Engineer: What is the target, and where is its site?

Analyst: It is an actin-depolymerizing factor 7-like protein from Nicotiana. The site is a helical surface and neighbouring loops, mixing hydrophobic and charged side chains.

Engineer: The target sequence is: MAVHDDCKLKFLELKSKRNYRYIIFKIESQQVVVEKLGGTEESYEDFTNSLPADECRYTVFDFDFITTENCQKSKIFFIAWFPDTSKVRMKMVYASSKDRFKRELDVIQVELQATDPSKMSLEIIESRAL

The starting antibody Fv is: VH: QVQLQESGPGLVAPSQSLSITCTVSGFSLSDYIVNWVRQPPGKGLEWLGMILPEGPTGYNSALKSRLSISKDNSKSQVFLKMNSLHTDDTARYYCARLEESAFDYWGQGTTLTVSS VL: DIVLTQSPASLSASVGETVTITCRASGNIHGKGAWYQQKQGKSPQLLVYSTSNLADGVPSRFSGSGSGTQYSLKINSLQPEDFGSYYCQHVYLLTVTFGGGTKLEIK

Structure prediction before any mutation:
Amino acid sequence: MAVHDDCKLKFLELKSKRNYRYIIFKIESQQVVVEKLGGTEESYEDFTNSLPADECRYTVFDFDFITTENCQKSKIFFIAWFPDTSKVRMKMVYASSKDRFKRELDVIQVELQATDPSKMSLEIIESRAL
Amino acid sequence: QVQLQESGPGLVAPSQSLSITCTVSGFSLSDYIVNWVRQPPGKGLEWLGMILPEGPTGYNSALKSRLSISKDNSKSQVFLKMNSLHTDDTARYYCARLEESAFDYWGQGTTLTVSS
Amino acid sequence: DIVLTQSPASLSASVGETVTITCRASGNIHGKGAWYQQKQGKSPQLLVYSTSNLADGVPSRFSGSGSGTQYSLKINSLQPEDFGSYYCQHVYLLTVTFGGGTKLEIK
């Protein structure tokens, strides 16, 4: 599975410049490509509403939070969106490419896999950030 | 008409390697996932591994270190290799086509006996 | 990896009876369970896919059901040709698992 150059470029922009809230990646024609760039004004709900109900995606989300010491922190989540309603072959293709794609992005602080929206609820994200 | 047919050596000595070929017809290996399954005499089915049309493979974790699955689309063939054979590897070996989440077509199987 | 526990391991029944075979998974099967029939000396044949869908040519006396971690195969009004072995199966990502099997014998 090939990785389009924009995947790493846009991820580096998210990581170093913080100019995107999230990135949605899709496999097209045996290549991982950037499908959508989320603006910094978008919420977590905006991000989750952007995901297709019955197709797989790889995603990254820059989660901002404030610690009990009143410090601003952020963590970059890699979320594998593998809905139960998606085709078995599609899930297999995404599962088999995931580790190589993560290596292309380099730095992921938290990883999770979601089969439905309840598996990536804001409560889960918050608990994994701490 | 969809068909799968296994061919292999029949008898192999312990510590040697197995090579079994699955020849398919009626469908393309660029469209379908093919799986290998074995059944020791009098025992149940044990999944060995799969190969996707795109090339990636998946393996039974207990056997992964000894297994290799490959294919040649132009010959309509899928290959199973297994190293370091034991007498416990004596079984009937099947190839089967995956349609979505189930095996809709199976070969007749080929018997492997591992004996000194 | 998901483990499938199939029960019973063997079952004796008479022609005309109804039997149920159960498969329990160690994790959620996500609606992707399957059932196979294997007659002695033959390759397995698909009966049920996606937990409840009958494969082509399978008699309506067979039915599959289940959700979450458990799914079942029911055979109504057993016929002589139904005796043999039955296996449940699950596919998740790059892994396939079979249950241990159930041998259905004439009483």
């Amino acid at each position: 599975m090939a990785v389009h150059d924009d995947c790493k470029l846009k991820f580096l922009e998210l990581k170093s410049k913080r100019n995107y809230r999230y990135i949605i990646f899709k496999i097209e024609s045996q290549q991982v490509v950037v499908e959508k760039l989320g603006g910094t004004e978008e919420s977590y709900e905006d991000f989750t509403n952007s995901l297709p109900a019955d197709e797989c995606r790889y995603t990254v989300f820059d989660f901002d939070f404030i610690t009990t010491e009143n410090c601003q922190k952020s963590k970059i989540f890699f979320i594998a969106w593998f809905p139960d309603t998606s085709k078995v072959r599609m899930k297999m293709v995404y599962a088999s490419s995931k580790d190589r794609f993560k290596r292309e992005l380099d730095v992921i602080q938290v990883e999770l896999q979601a089969t439905d929206p309840s598996k990536m609820s804001l409560e889960i994200i918050e608990s994994r950030a701490l | 008409q969809v068909q799968l047919q296994e061919s292999g050596p029949g008898l192999v000595a312990p510590s040697q390697s197995l090579s079994i070929t699955c020849t398919v017809s009626g469908f393309s290996l660029s469209d379908y996932i093919v799986n290998w399954v074995r059944q020791p005499p009098g025992k149940g089915l044990e999944w060995l591994g799969m190969i996707l049309p795109e090339g990636p493979t998946g393996y039974n974790s207990a056997l992964k270190s000894r297994l290799s699955i490959s294919k040649d689309n132009s010959k309509s063939q899928v290959f199973l290799k297994m190293n370091s054979l034991h007498t416990d590897d004596t079984a009937r070996y099947y190839c089967a086509r995956l349609e979505e989440s189930a095996f809709d077509y199976w070969g007749q199987g080929t018997t492997l006996t591992v004996s000194s | 990896d998901i483990v499938l526990t199939q029960s019973p391991a063997s079952l004796s029944a008479s022609v005309g009876e109804t039997v149920t075979i159960t498969c329990r998974a160690s994790g959620n099967i996500h609606g992707k369970g399957a059932w196979y029939q294997q007659k002695q000396g033959k390759s397995p044949q698909l009966l049920v896919y996606s937990t409840s869908n009958l494969a082509d040519g399978v008699p309506s006396r067979f039915s599959g059901s289940g959700s979450g971690t458990q799914y079942s195969l029911k055979i109504n009004s057993l016929q002589p040709e139904d005796f043999g072995s039955y296996y449940c199966q699950h596919v998740y990502l790059l892994t396939v698992t079979f249950g241990g099997g159930t041998k259905l014998e004439i009483k």

Analyst: Numbering is sequential along each chain. H: and L: mark the antibody's heavy and light chains, and unprefixed residues are the target's. All structures and binding changes here are computed, not measured.

Engineer: H:Glu54, in CDR-H2, touches Gln30 and forms a salt bridge with Arg89. Is H:E54F a stronger or weaker binder than the start?

Analyst: Far weaker, by prediction, with no reliable pose. Losing the salt bridge is a plausible cause.

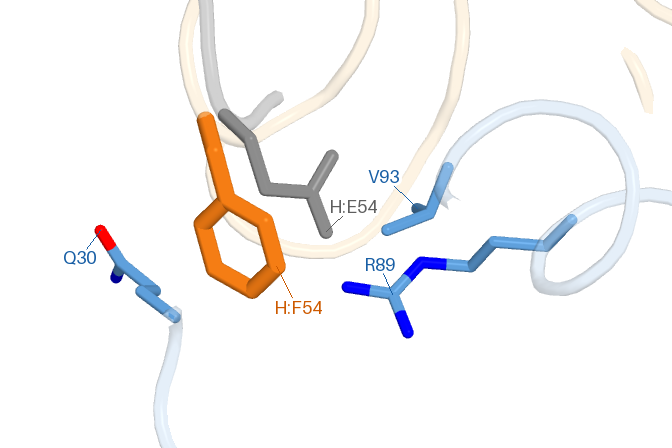
H:E54F near Gln30, Arg89 and Val93, with the old side chain gray, the new one orange and target residues blue. In every panel, a dashed line is a polar contact in that particular model; the text counts only contacts that most of the models share.

Engineer: Now H:E54F comes with H:P53M, H:P56F and H:E99G. H:Pro53 rests on Arg89, H:Pro56 on Ser96, and H:Glu99 has no steady contact. Should I expect binding to change?

Analyst: Yes, for the better in the model, so this becomes the incumbent, the design to build on and beat. H:Phe54 meets Met1, Gln30 and Val93, positions 53 and 56 keep their partners, and H:Ile33 gains Met92. Removing the prolines may let the loop seat the ring that fails alone, though no substitution is isolated.

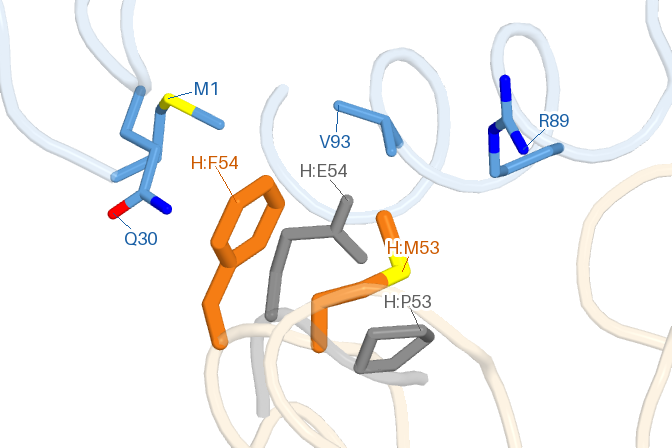
H:E54F and H:P53M with Met1, Gln30, Arg89 and Val93.

Engineer: H:Asp31 grazes Arg89, H:Glu100 grazes Val88 and Arg89, and L:Val91 grazes Val88 and Met92. L:Lys32 lies against Val88, near the like-charged Lys91. Should H:D31Q, H:E100V, L:K32H and L:V91G boost binding?

Analyst: No, a steep decline is predicted, and the pose is uncertain. Removing acids near Arg89 may outweigh any relief of lysine repulsion.

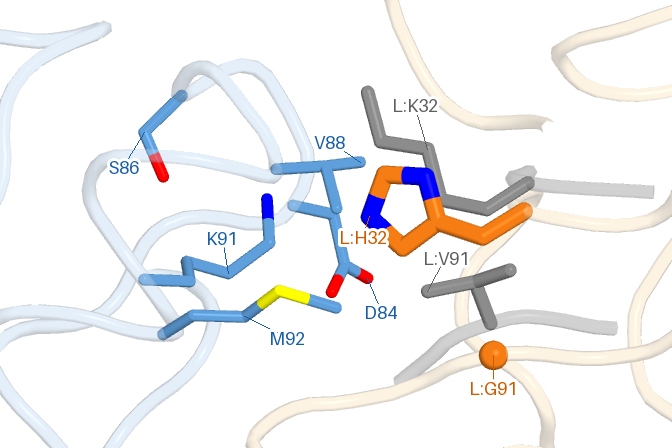
L:K32H and L:V91G with Asp84, Val88, Lys91 and Met92.

Engineer: In CDR-L3, L:Tyr92 hydrogen-bonds to Gln113, and L:Leu93 sits against Phe82, Lys91 and Ala95. Is L:Y92F with L:L93I stronger or weaker?

Analyst: Much weaker in the model, with no dependable placement. Phenylalanine lacks the bonding hydroxyl, and isoleucine branches closer to the backbone. Either could be responsible.

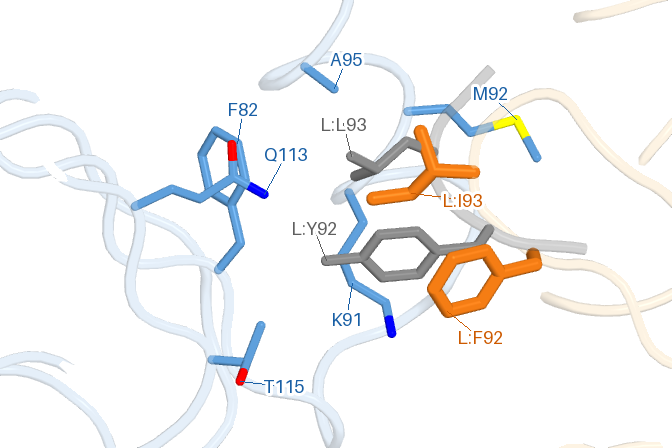
L:L93I and L:Y92F with Phe82, Lys91, Ala95 and Gln113.

Engineer: H:Phe54 covers Met1, Gln30 and Val93. Does H:F54A leave binding intact?

Analyst: No, predicted binding falls sharply and the pose is unresolved. A methyl group probably cannot span the surface the ring covers.

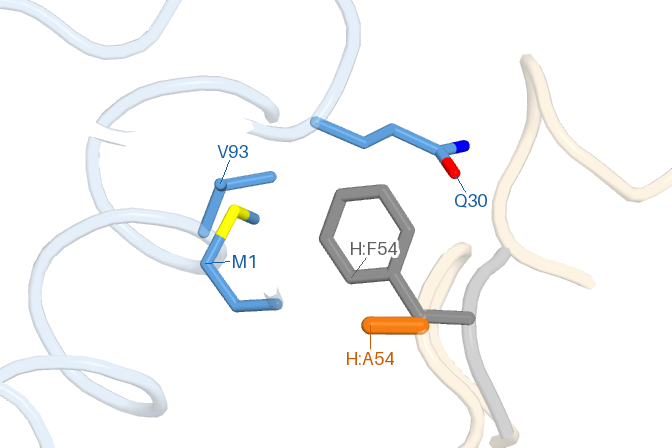
H:F54A with Met1, Gln30 and Val93.

Engineer: L:Leu94 nestles against Met92, Ala95 and Ser96. Should I expect a boost from L:L94M?

Analyst: No, expect a large decline, without a credible pose. Both are hydrophobic, so leucine's particular shape may matter against this helix.

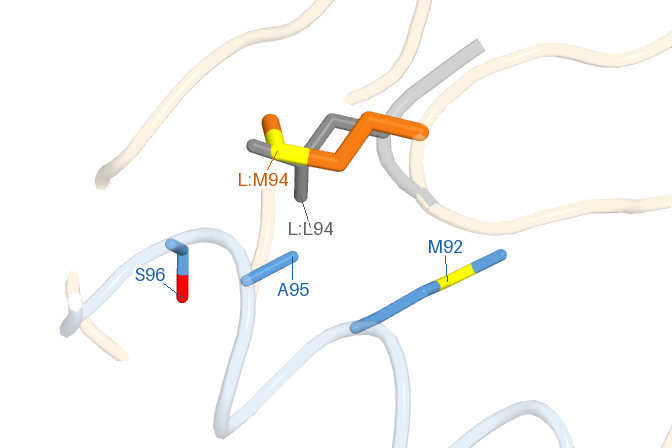
L:L94M with Met92, Ala95 and Ser96.

Engineer: H:Ser101 brushes Val88, while L:Leu93 still meets Phe82, Lys91 and Ala95. Which describes H:S101L with L:L93G, stronger or weaker?

Analyst: Weaker, as computed, and its placement is uncertain. Glycine would leave leucine's patch uncovered, though added bulk in CDR-H3 could also contribute.

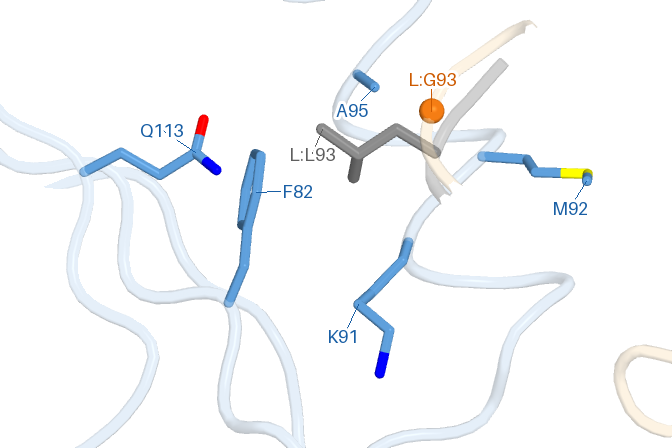
L:L93G, overlaid on the earlier pose, with Phe82, Lys91 and Ala95.

Engineer: H:Met53 touches Arg89, H:Phe54 its Met1 patch, H:Phe56 Ser96, and H:Gly99 nothing steadily. Do H:M53P, H:F54K, H:F56G and H:G99E change binding?

Analyst: Yes, greatly for the worse by prediction, leaving no trustworthy pose. Both rings disappear and a positive charge arrives near Arg89, either of which might hurt.

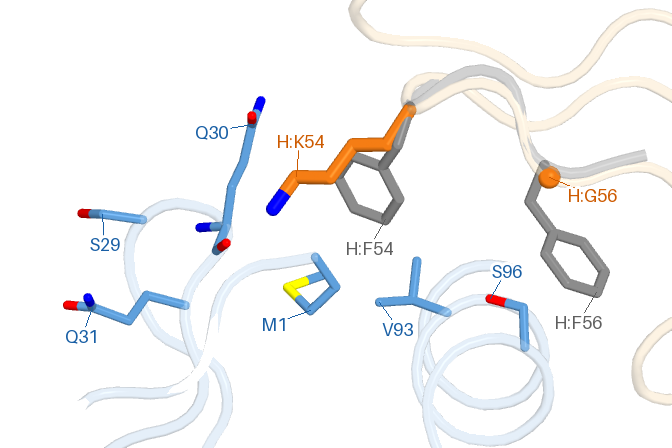
H:F54K and H:F56G, overlaid on the earlier pose, with Met1, Gln30, Val93 and Ser96.

Engineer: H:Met53, H:Phe56, H:Ser101 and L:Tyr92 meet Arg89, Ser96, Val88 and Gln113 respectively. Should H:M53T, H:F56P, H:S101P and L:Y92L boost binding?

Analyst: No, the model gives a large drop and no settled pose. The prolines may distort their loops, and leucine cannot make tyrosine's hydrogen bond.

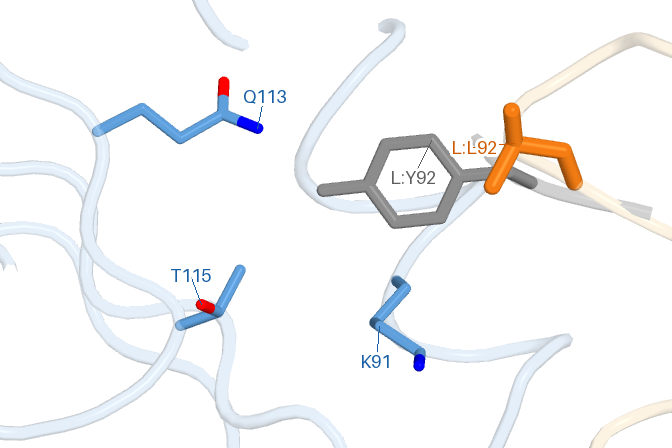
L:Y92L with Lys91, Gln113 and Thr115.

Engineer: L:Leu93 contacts Phe82, Lys91 and Ala95. Is L:L93F alone stronger or weaker than the incumbent?

Analyst: Stronger, by prediction, and it becomes the incumbent. The ring keeps Phe82 and Lys91 and reaches Thr115, while L:Val91 settles onto Val88. H:Phe54 now meets Met1 and Ser96 and leaves Gln30. A broad aromatic face probably covers Phe82 and the lysine's hydrocarbon stem better.

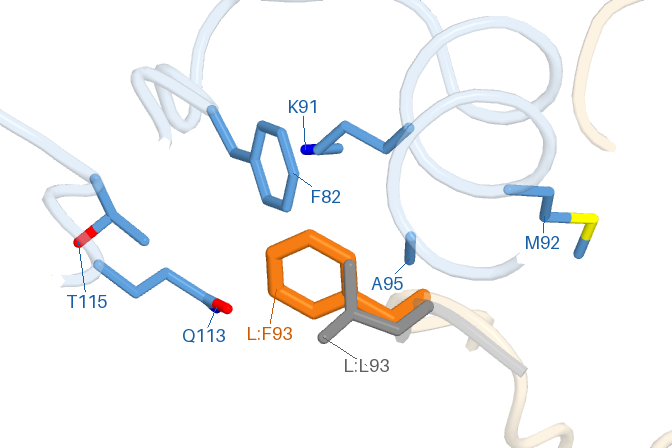
L:L93F with Phe82, Lys91, Ala95 and Thr115.

Engineer: H:Phe54 lies on Met1 and Ser96, and L:Phe93 on Phe82, Lys91 and Thr115. Does H:F54K with L:F93L preserve binding?

Analyst: No, modelled binding is far worse, and the pose shifts. H:Lys54 hydrogen-bonds to Gln30, L:Leu93 returns to Ala95, and L:Val91 loses Val88. The new bond apparently cannot repay the lost aromatic packing.

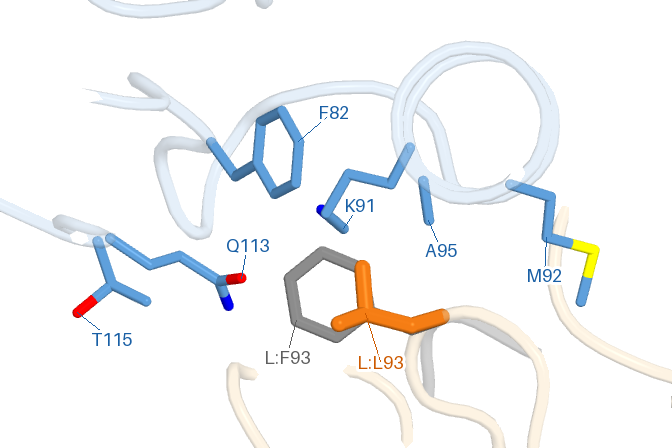
L:F93L with Phe82, Lys91, Ala95 and Thr115.

Engineer: Those same rings change in H:F54G, H:F56G, H:L98F and L:F93L, along with H:Phe56 on Ser96 and H:Leu98 on Met92. Is a boost likely?

Analyst: No, a severe decline is predicted, with no convincing pose. Glycines strip CDR-H2 of packing surface, and a ring might crowd Met92, but the causes cannot be separated.

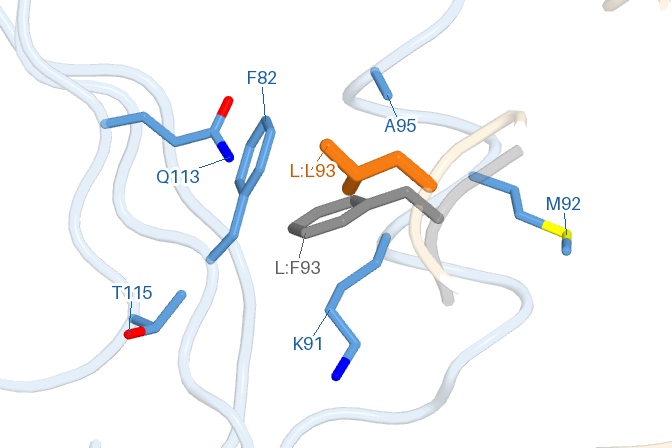
L:F93L with Phe82, Lys91, Met92 and Thr115.

Engineer: With H:Phe54 against Met1 and Ser96, is H:F54V stronger or weaker?

Analyst: Far weaker in the model, and not reliably placed. As with alanine, hydrophobicity without reach seems insufficient in this remodelled loop.

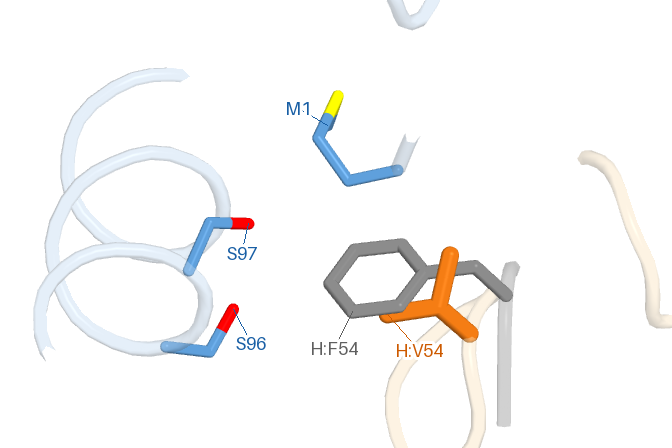
H:F54V with Met1, Ser96 and Ser97.

Engineer: H:Leu52 presses on Met92, and L:Tyr92 now only skims Asp84 and Thr115. Do H:L52M and L:Y92F leave binding intact?

Analyst: No, they are predicted to weaken it greatly, and the pose is unclear. Such light contacts do not explain a need for the hydroxyl. Methionine may fit Met92 poorly, but that is not isolated.

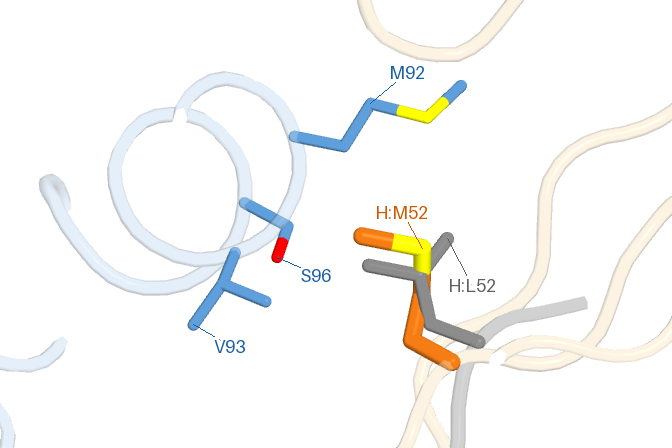
H:L52M with Met92, Val93 and Ser96.

Engineer: L:Val91 touches Val88, and L:Leu94 touches Met92, Ala95 and Ser96. Should L:V91E with L:L94I boost binding?

Analyst: No, expect a decline. L:Glu91 meets Val88 and Met92, and the heavy chain gains some packing, but L:Ile94 only grazes Met92 and Ser96. That looser fit, or a charge against hydrophobic residues, may explain it.

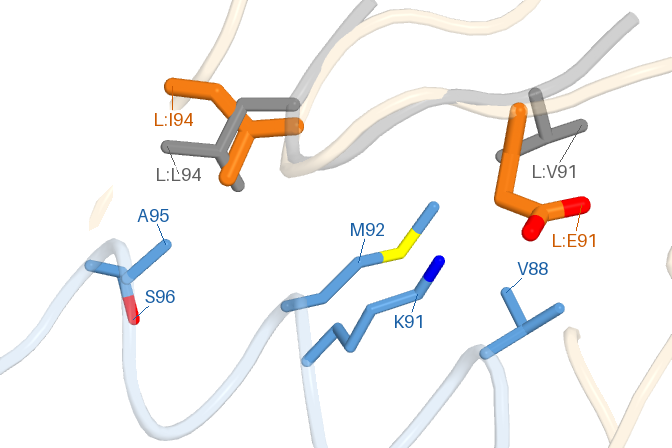
L:L94I and L:V91E with Val88, Met92, Ala95 and Ser96.

Engineer: H:Tyr32, in CDR-H1, has no steady contact, and L:His30, in CDR-L1, hydrogen-bonds to Asp84. Is H:Y32D with L:H30K stronger or weaker?

Analyst: Stronger, as modelled, and it is carried forward. H:Asp32 forms a salt bridge with Arg89, and L:Lys30 forms one with Asp84, despite nearby Lys119. H:Asp31 and H:Phe54 also engage Gln30, and H:Met53 gains Val93. Complementary charges probably help, though neither substitution earns the credit alone.

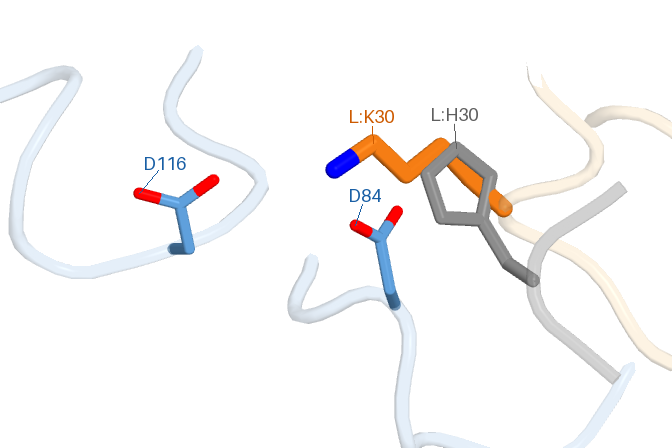
L:H30K with Asp84 and Asp116.

Engineer: Which design is best overall?

Analyst: That one, with a confident interface and far better predicted binding than the start. It carries H:Y32D, H:P53M, H:E54F, H:P56F, H:E99G, L:H30K and L:L93F.

Its sequence is: VH: QVQLQESGPGLVAPSQSLSITCTVSGFSLSDDIVNWVRQPPGKGLEWLGMILMFGFTGYNSALKSRLSISKDNSKSQVFLKMNSLHTDDTARYYCARLGESAFDYWGQGTTLTVSS VL: DIVLTQSPASLSASVGETVTITCRASGNIKGKGAWYQQKQGKSPQLLVYSTSNLADGVPSRFSGSGSGTQYSLKINSLQPEDFGSYYCQHVYFLTVTFGGGTKLEIK

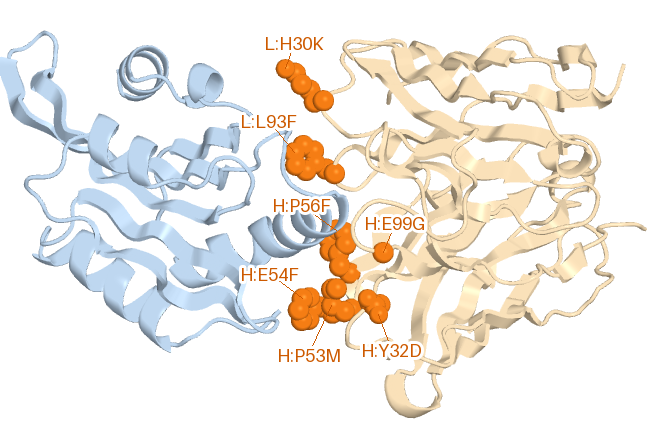
The final complex, with the target pale blue, the binder pale orange and side chains changed from the start as orange spheres.

Engineer: What does this target want from a binder?

Analyst: The predictions favor a hydrophobic centre with matched charges around it. Met92 is enclosed by H:Ile33, H:Met50, H:Leu52, H:Leu98 and L:Leu94, while H:Leu98 and L:Val91 cover Val88. Phenylalanine suits L:93, against Phe82 and Lys91. It also suits H:54, against Met1 and Gln30, but only in the company of the other loop substitutions. At the edges, the model favors an acid at H:32 facing Arg89 together with a lysine at L:30 facing Asp84.

The predictions argue against small side chains or lysine at H:54, and against even conservative replacements for L:Leu94. L:Tyr92 is also safer kept, although it is only ever replaced alongside other residues.